User: What is the target, and where does the binder sit on it?

Advisor: The target is a RelE/ParE family toxin from a type II toxin-antitoxin system of Bacillota. The site is a largely helical surface and an adjoining loop, where lysines and arginines surround exposed hydrophobic side chains. Every structure and outcome here is computed, and none is measured.

User: The binder is a 94-residue minibinder, and these are the sequences.

Target: MMDTFSVVFYETLSGDKPAKVFLNELSDKQRAKTIRDLKILELYGNRLREPQSKYLEEGIYELRTKQGSNISSILYFFFVGKCIVLTNGFVKKSMKTPKDAITLAVKYKKDYIERYR

Starting binder: MRRRRLSRRERRRLARILLRLVRAILRRRFGDRVRDRDIYAIDDDYDDDDDINVDVDDGDDVVIDFYFYIGGNLFIITFNPDGIIHVFRYRIRR

Call the best design so far the template. What happens in the first round, with the binder replacements Asp45Glu/Asn53Ser/Tyr67Glu/Ile92Thr?

Advisor: The variant is predicted to bind more weakly, so the start remains the template. There, Tyr67 on strand 2 lies against target Asp28, Lys29 and Ala32. Glutamate may suit that patch poorly, but the variant has no reliable pose, and any of the four replacements could be responsible.

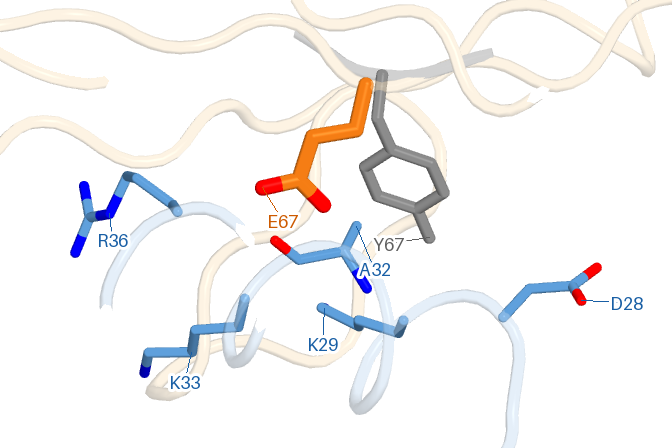
Tyr67Glu overlaid on the template's pose, with the old side chain gray, the new one orange, and target residues including Asp28, Lys29 and Ala32 blue. The close-ups each come from a single predicted structure, whose polar contacts are dashed; the text goes by what most predictions agree on, which may be fewer bonds.

User: What about Asn53Lys/Asp65Gln/Phe88Gln/Tyr90Ile?

Advisor: This too is predicted to bind more weakly. In the template, Asp65 pairs with target Arg36, while Phe88 and Tyr90 on strand 4 cover target Ile35. Isoleucine cannot reproduce Tyr90's hydrogen bond to target Asn24, one possible cost, though the new contacts are uncertain.

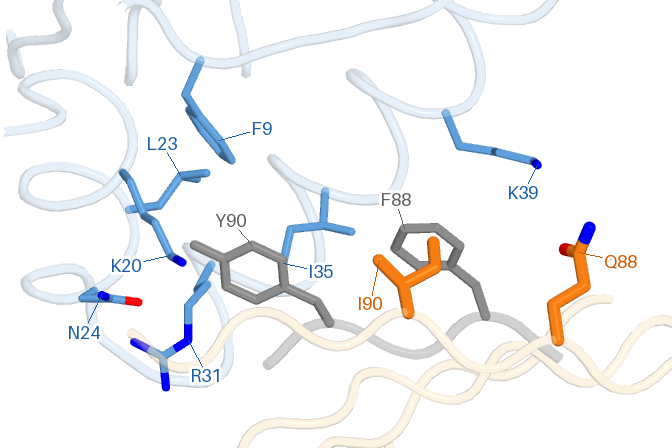
Tyr90Ile and Phe88Gln near target Asn24, Ile35 and Lys39.

User: How does Val56Gln/Tyr69Lys fare?

Advisor: Weaker binding is predicted, with no dependable pose. The template's loop residue Val56 rests on target Tyr44 and Leu48, and its Tyr69 hydrogen-bonds to target Arg31 and the Asp28 backbone. Lysine would put a positive charge beside that arginine, which may be unfavorable.

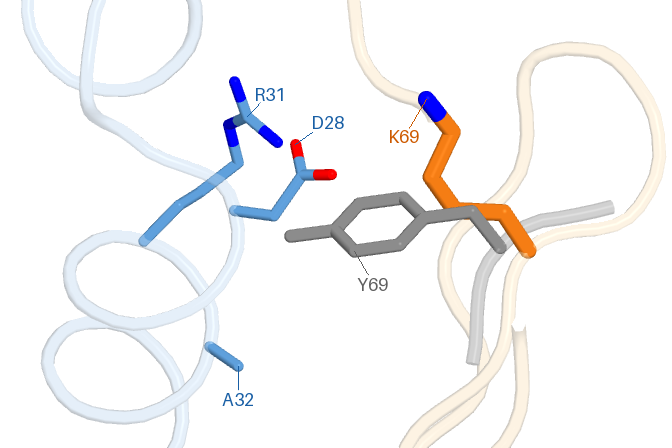
Tyr69Lys laid onto the template's pose, beside target Asp28, Arg31 and Ala32.

User: And Asp49Trp/Ile76Trp?

Advisor: That design is expected to bind more weakly. Replacing Asp49 removes the charge that pairs with target Lys66. Ile76 on strand 3 fits against target Ile35 and Arg36, where tryptophan may be too bulky, although its placement is unresolved.

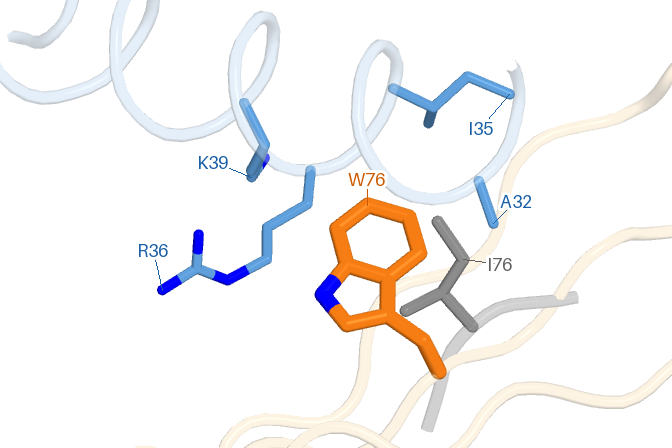
Ile76Trp with target Ala32, Ile35, Arg36 and Lys39.

User: What does Tyr67Gly/Ile92Asn do?

Advisor: Predicted binding weakens, and no clear pose emerges. Glycine removes the ring covering target Ala32 and generally destabilizes strands. Asparagine puts a polar group where Ile92 leans on target Asn24 and Arg31. Either change could matter.

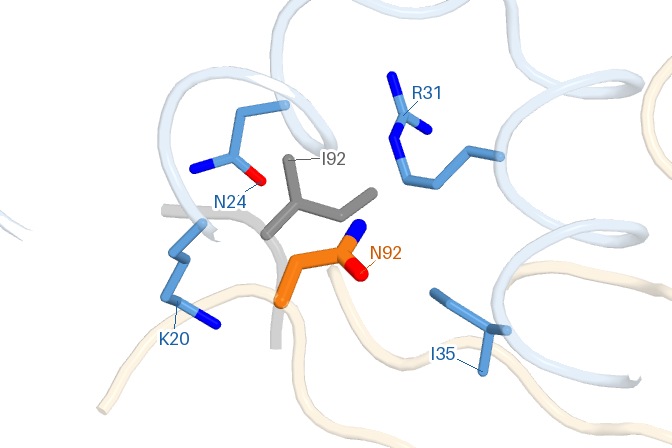
Ile92Asn near target Asn24 and Arg31.

User: What comes of Asp45Tyr/Val56Tyr/Tyr69His/Arg91Trp?

Advisor: It is predicted to bind more weakly than the start, which is still the template. The replacements alter Asp45 and Tyr69, hydrogen-bond partners of target Gln67 and Arg31 respectively, and enlarge Val56 beside target Tyr44. Without a trustworthy pose, the cause stays open.

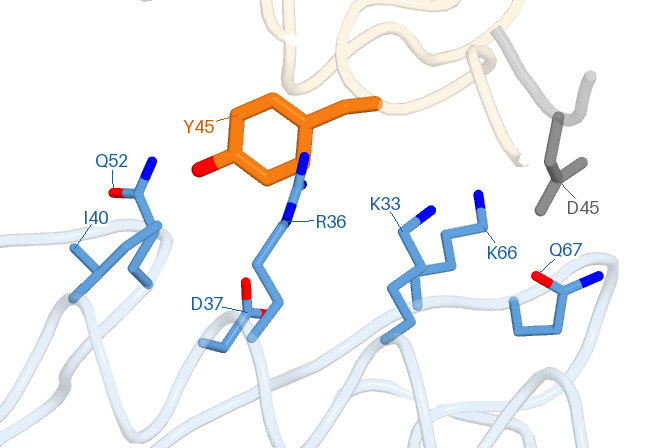
Asp45Tyr superimposed on the template's pose, near target Lys33, Lys66 and Gln67.

User: How about Ile52Tyr/Asp60Phe?

Advisor: This variant is predicted to bind more tightly and becomes the template. The replaced residues hardly explain it: position 52 goes from grazing target Gln52 to grazing Arg36, and position 60 has no lasting contact before or after. Between them, however, binder Val54 gains packing against target Tyr44, and the backbones of Asp55 and Val56 gain hydrogen bonds to target Arg49. The benefit may be indirect, through how this segment settles.

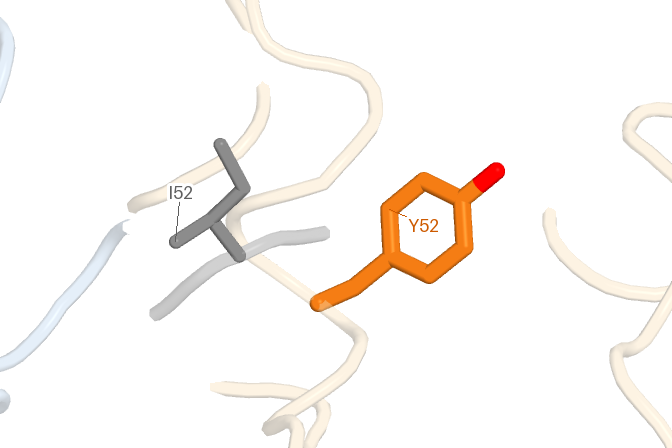
Ile52Tyr, with the old binder laid onto the new pose.

User: From that template, what does Ile42Glu/Leu74Ile give?

Advisor: A design predicted to bind much more weakly, with no reliable pose. The template's loop residue Ile42 lies along target Lys33 and Arg36, and its Leu74 on strand 3 covers target Ala32 and Ile35. The long stems of those basic residues may favor a hydrophobic neighbor over an acid, or isoleucine's branching may fit poorly at 74.

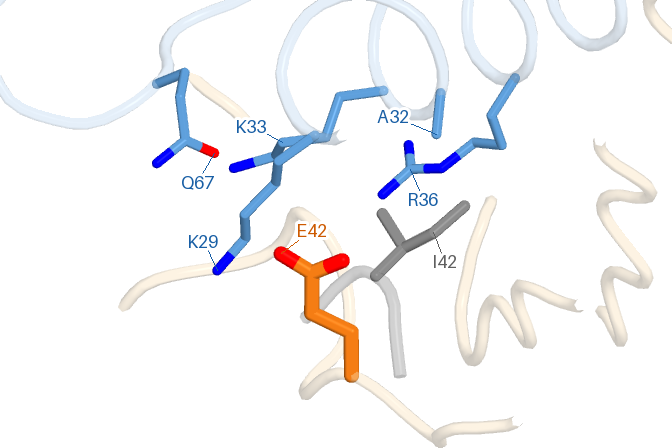
Ile42Glu placed on the template's pose, near target Lys33 and Arg36.

User: And Ile42Asp/Tyr67Trp?

Advisor: Again, far weaker binding is predicted. An acid once more replaces Ile42, and a larger ring replaces Tyr67 against target Lys29 and Ala32. Lost packing and crowding are plausible, but the new arrangement is uncertain.

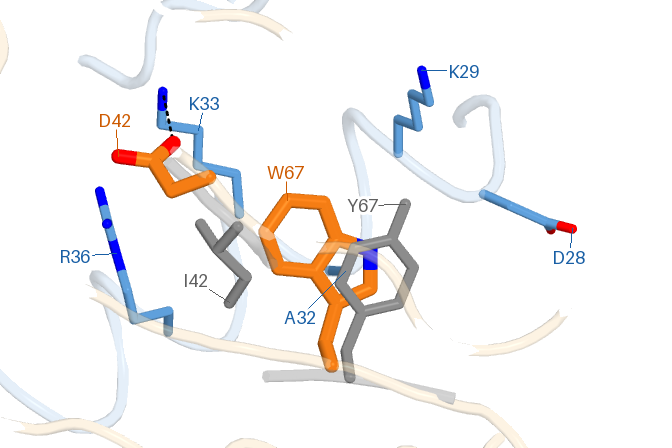
Ile42Asp and Tyr67Trp with target Lys29, Ala32, Lys33 and Arg36.

User: What happens with Val54Ile/Tyr69Glu?

Advisor: Computed binding falls sharply, leaving no clear pose. Val54 on strand 1 nestles against target Ile40 and Tyr44, perhaps with little spare room. Glutamate at 69 gives up the ring lying on target Asp28 and could repel that acid.

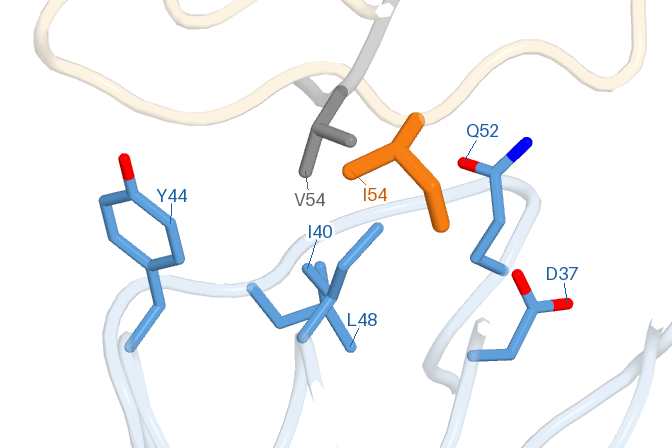
Val54Ile beside target Ile40, Tyr44 and Leu48.

User: How does Asp38Arg/Ile42Ala/Asp45Glu/Ile76Leu compare?

Advisor: It is predicted to bind more weakly. Leu76 keeps isoleucine's contacts with target Ile35 and Arg36 and adds Ala32, but Ala42 no longer reaches target Lys33 or Arg36. Binder Arg38 and Glu45 hold no contact, and Asp55 loses its backbone bond to target Arg49. This fits a need for hydrophobic bulk at 42 without isolating it.

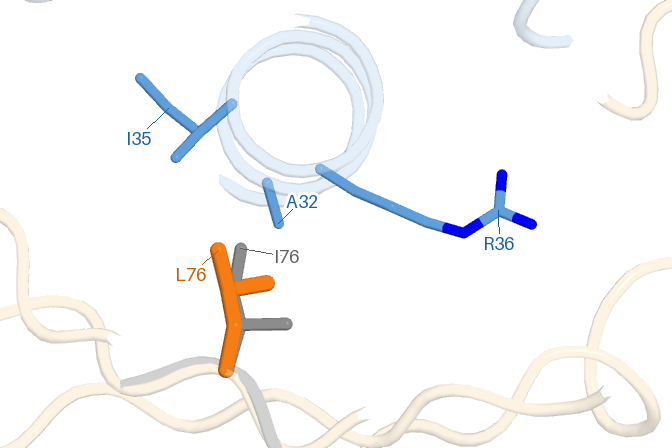
Ile76Leu with target Ala32, Ile35 and Arg36.

User: What of Asp45Ser/Asp55Tyr/Leu74Tyr/Arg93His?

Advisor: The prediction is much weaker binding, and the variant cannot be placed reliably. In the template, Asp55 bonds to target Arg49 through its backbone, which tyrosine could in principle preserve. Tyrosine at 74 may be too large for leucine's place over target Ala32 and Ile35.

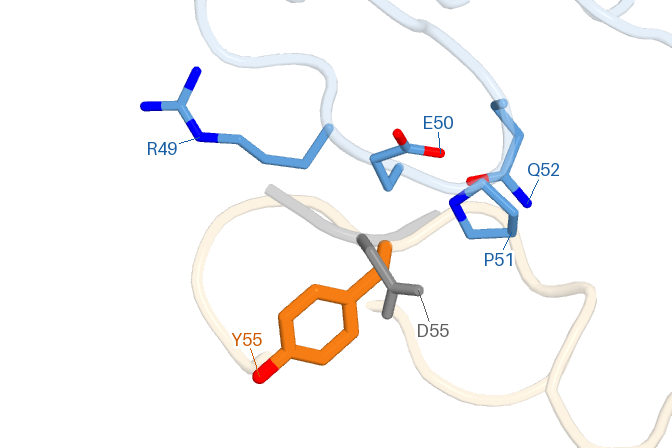
Asp55Tyr beside the target loop from Arg49 to Gln52.

User: And Asp44Trp/Asp65Gln/Ile92Thr/Arg93Tyr?

Advisor: This one is also expected to bind far more weakly. It removes the charges that let binder Asp44 and Asp65 pair with target Lys29 and Arg36. With four replacements and no dependable pose, neither salt bridge is shown to be essential.

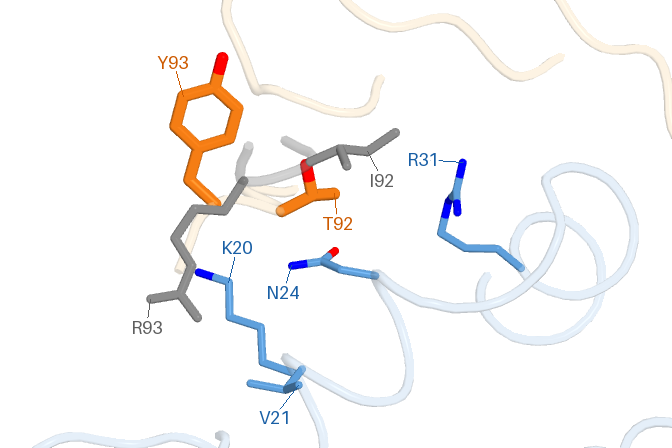
Arg93Tyr and Ile92Thr near target Lys20, Asn24 and Arg31.

User: What does a round with Tyr67Leu/Leu74Met show?

Advisor: A large loss in predicted binding, so the template stays. Both original residues touch target Ala32, whose small side chain lets the binder's sheet approach closely. The new contacts are unknown, but both replacements are hydrophobic, suggesting that shape matters here too.

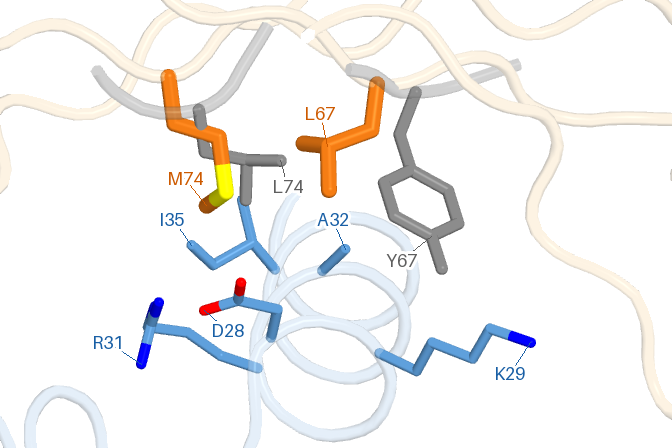
Leu74Met and Tyr67Leu around target Lys29, Ala32 and Ile35.

User: How about Asp65Ser/Pro81Asp?

Advisor: Tighter binding is predicted, and both replacements enter the template. On strand 2, Ser65 trades aspartate's salt bridge with target Arg36 for a hydrogen bond, while position 81 stays out of steady contact. Binder Ile42, Phe60 and Phe88 gain packing on target Ala32, Tyr44 and Leu43 respectively, though Val54 leaves target Tyr44 and Asp55 loses its backbone bond. A smaller residue may let the sheet settle better, or Asp81 may act indirectly.

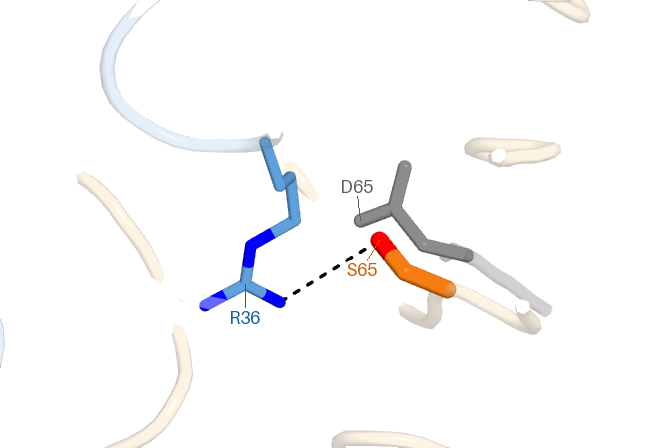
Asp65Ser beside target Arg36.

User: What follows from Asp57Asn/Ile92Val?

Advisor: Predicted binding is about the same, and the template is kept. Asn57 loses aspartate's salt bridge with target Arg49, while position 92 exchanges a backbone hydrogen bond to target Asn24 for packing against Arg31. These and other shifts may cancel out.

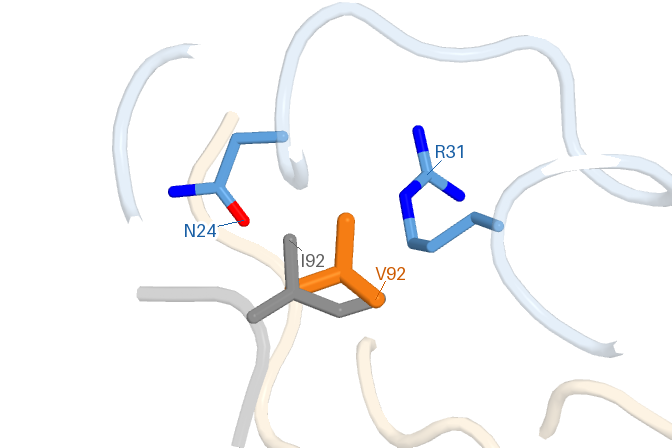
Ile92Val with target Asn24 and Arg31.

User: And Phe60Trp/Arg89Lys?

Advisor: The variant is predicted to bind about as tightly, so neither replacement is retained. Trp60 keeps phenylalanine's contact with target Tyr44 and also reaches Ile40, with no evident net benefit. Either residue at 89 only brushes target Lys39.

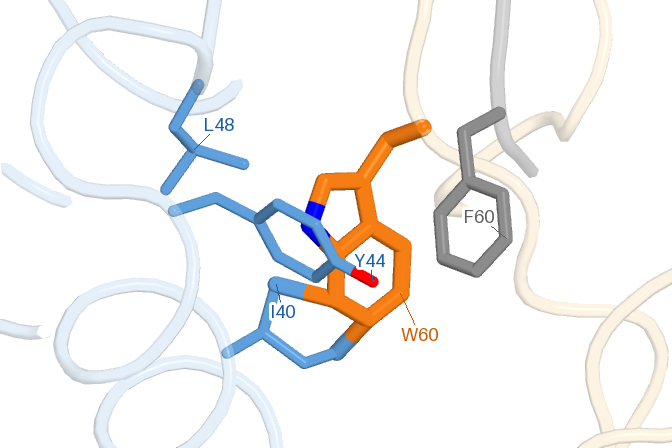
Phe60Trp near target Ile40, Tyr44 and Leu48, with the old binder laid onto the new pose.

User: What about Asp51Gly/Val62Ile/Phe88Gln/Ile92Val?

Advisor: It is predicted to bind more tightly and becomes the template. Gln88 gives up phenylalanine's contact with target Leu43, but still lies against Lys39, and its amide hydrogen-bonds to the target's Ile35 backbone. Val92 again meets target Arg31. Binder Gly51 and Ile62 make no lasting contact, yet Val54 returns to target Tyr44, and Asp55 and Asp57 pair backbone to backbone with target Arg49 and Arg47. Glycine's flexibility might help that alignment. Phe88Gln also appears in a losing combination and Ile92Val in a neutral one, so the credit belongs to the set.

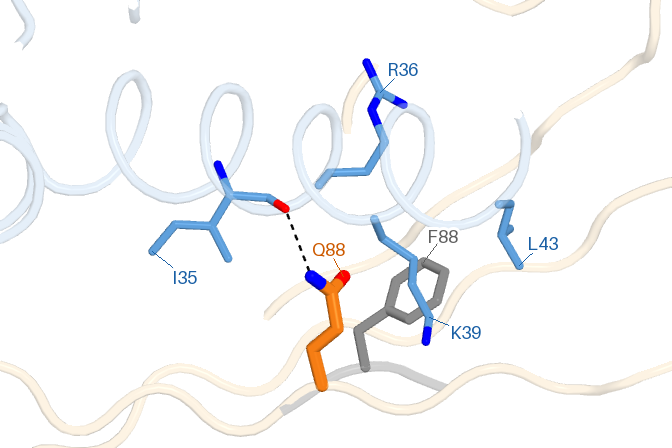
Phe88Gln among target Ile35, Arg36, Lys39 and Leu43.

User: Which design is best overall?

Advisor: That one, which is predicted to bind much more tightly than the start and has a confidently modelled interface. It carries Asp51Gly/Ile52Tyr/Asp60Phe/Val62Ile/Asp65Ser/Pro81Asp/Phe88Gln/Ile92Val.

Final binder: MRRRRLSRRERRRLARILLRLVRAILRRRFGDRVRDRDIYAIDDDYDDDDGYNVDVDDGFDIVISFYFYIGGNLFIITFNDDGIIHVQRYRVRR

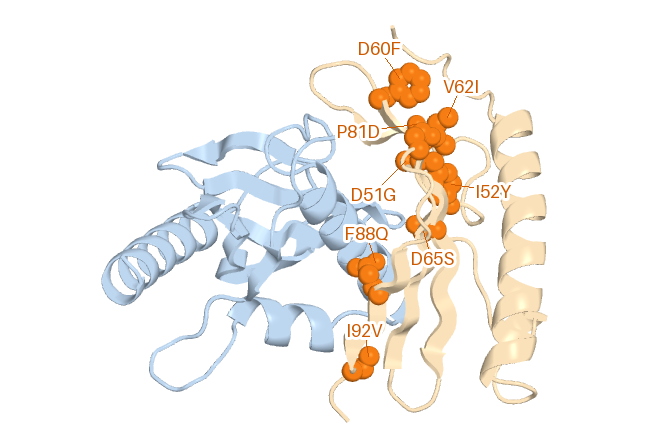
The final complex, with the target pale blue, the binder pale orange and side chains that differ from the start as orange spheres.

User: So what does this target want from a binder?

Advisor: The predictions favor a closely fitting hydrophobic cover over target Ala32, Ile35 and the stems of Lys33 and Arg36, supplied by binder Ile42, Tyr67, Leu74 and Ile76. Around it they favor side chains that both pack and hydrogen-bond: Tyr69 at target Asp28 and Arg31, Tyr90 at target Ile35 and Asn24, and, in this setting, Gln88 at target Ile35 and Lys39. A small serine at 65 suffices beside target Arg36.

At the neighboring patch, they favor compact hydrophobic residues, binder Val54, Val56 and Val63, over target Ile40 and Tyr44, with backbone pairing to target Arg47 and Arg49. Acids find partners from the loops, where binder Asp45, Asp57 and Asp58 meet target Lys29, Arg49 and Arg47 respectively.

What to avoid is less certain, because every replacement comes with others. The predictions disfavor designs that shrink or charge binder position 42, replace the tyrosines at 67, 69 or 90, reshape Leu74, or put a bulky ring at 76. Although the site is basic, they favor keeping its hydrophobic cover over trading that cover for acids.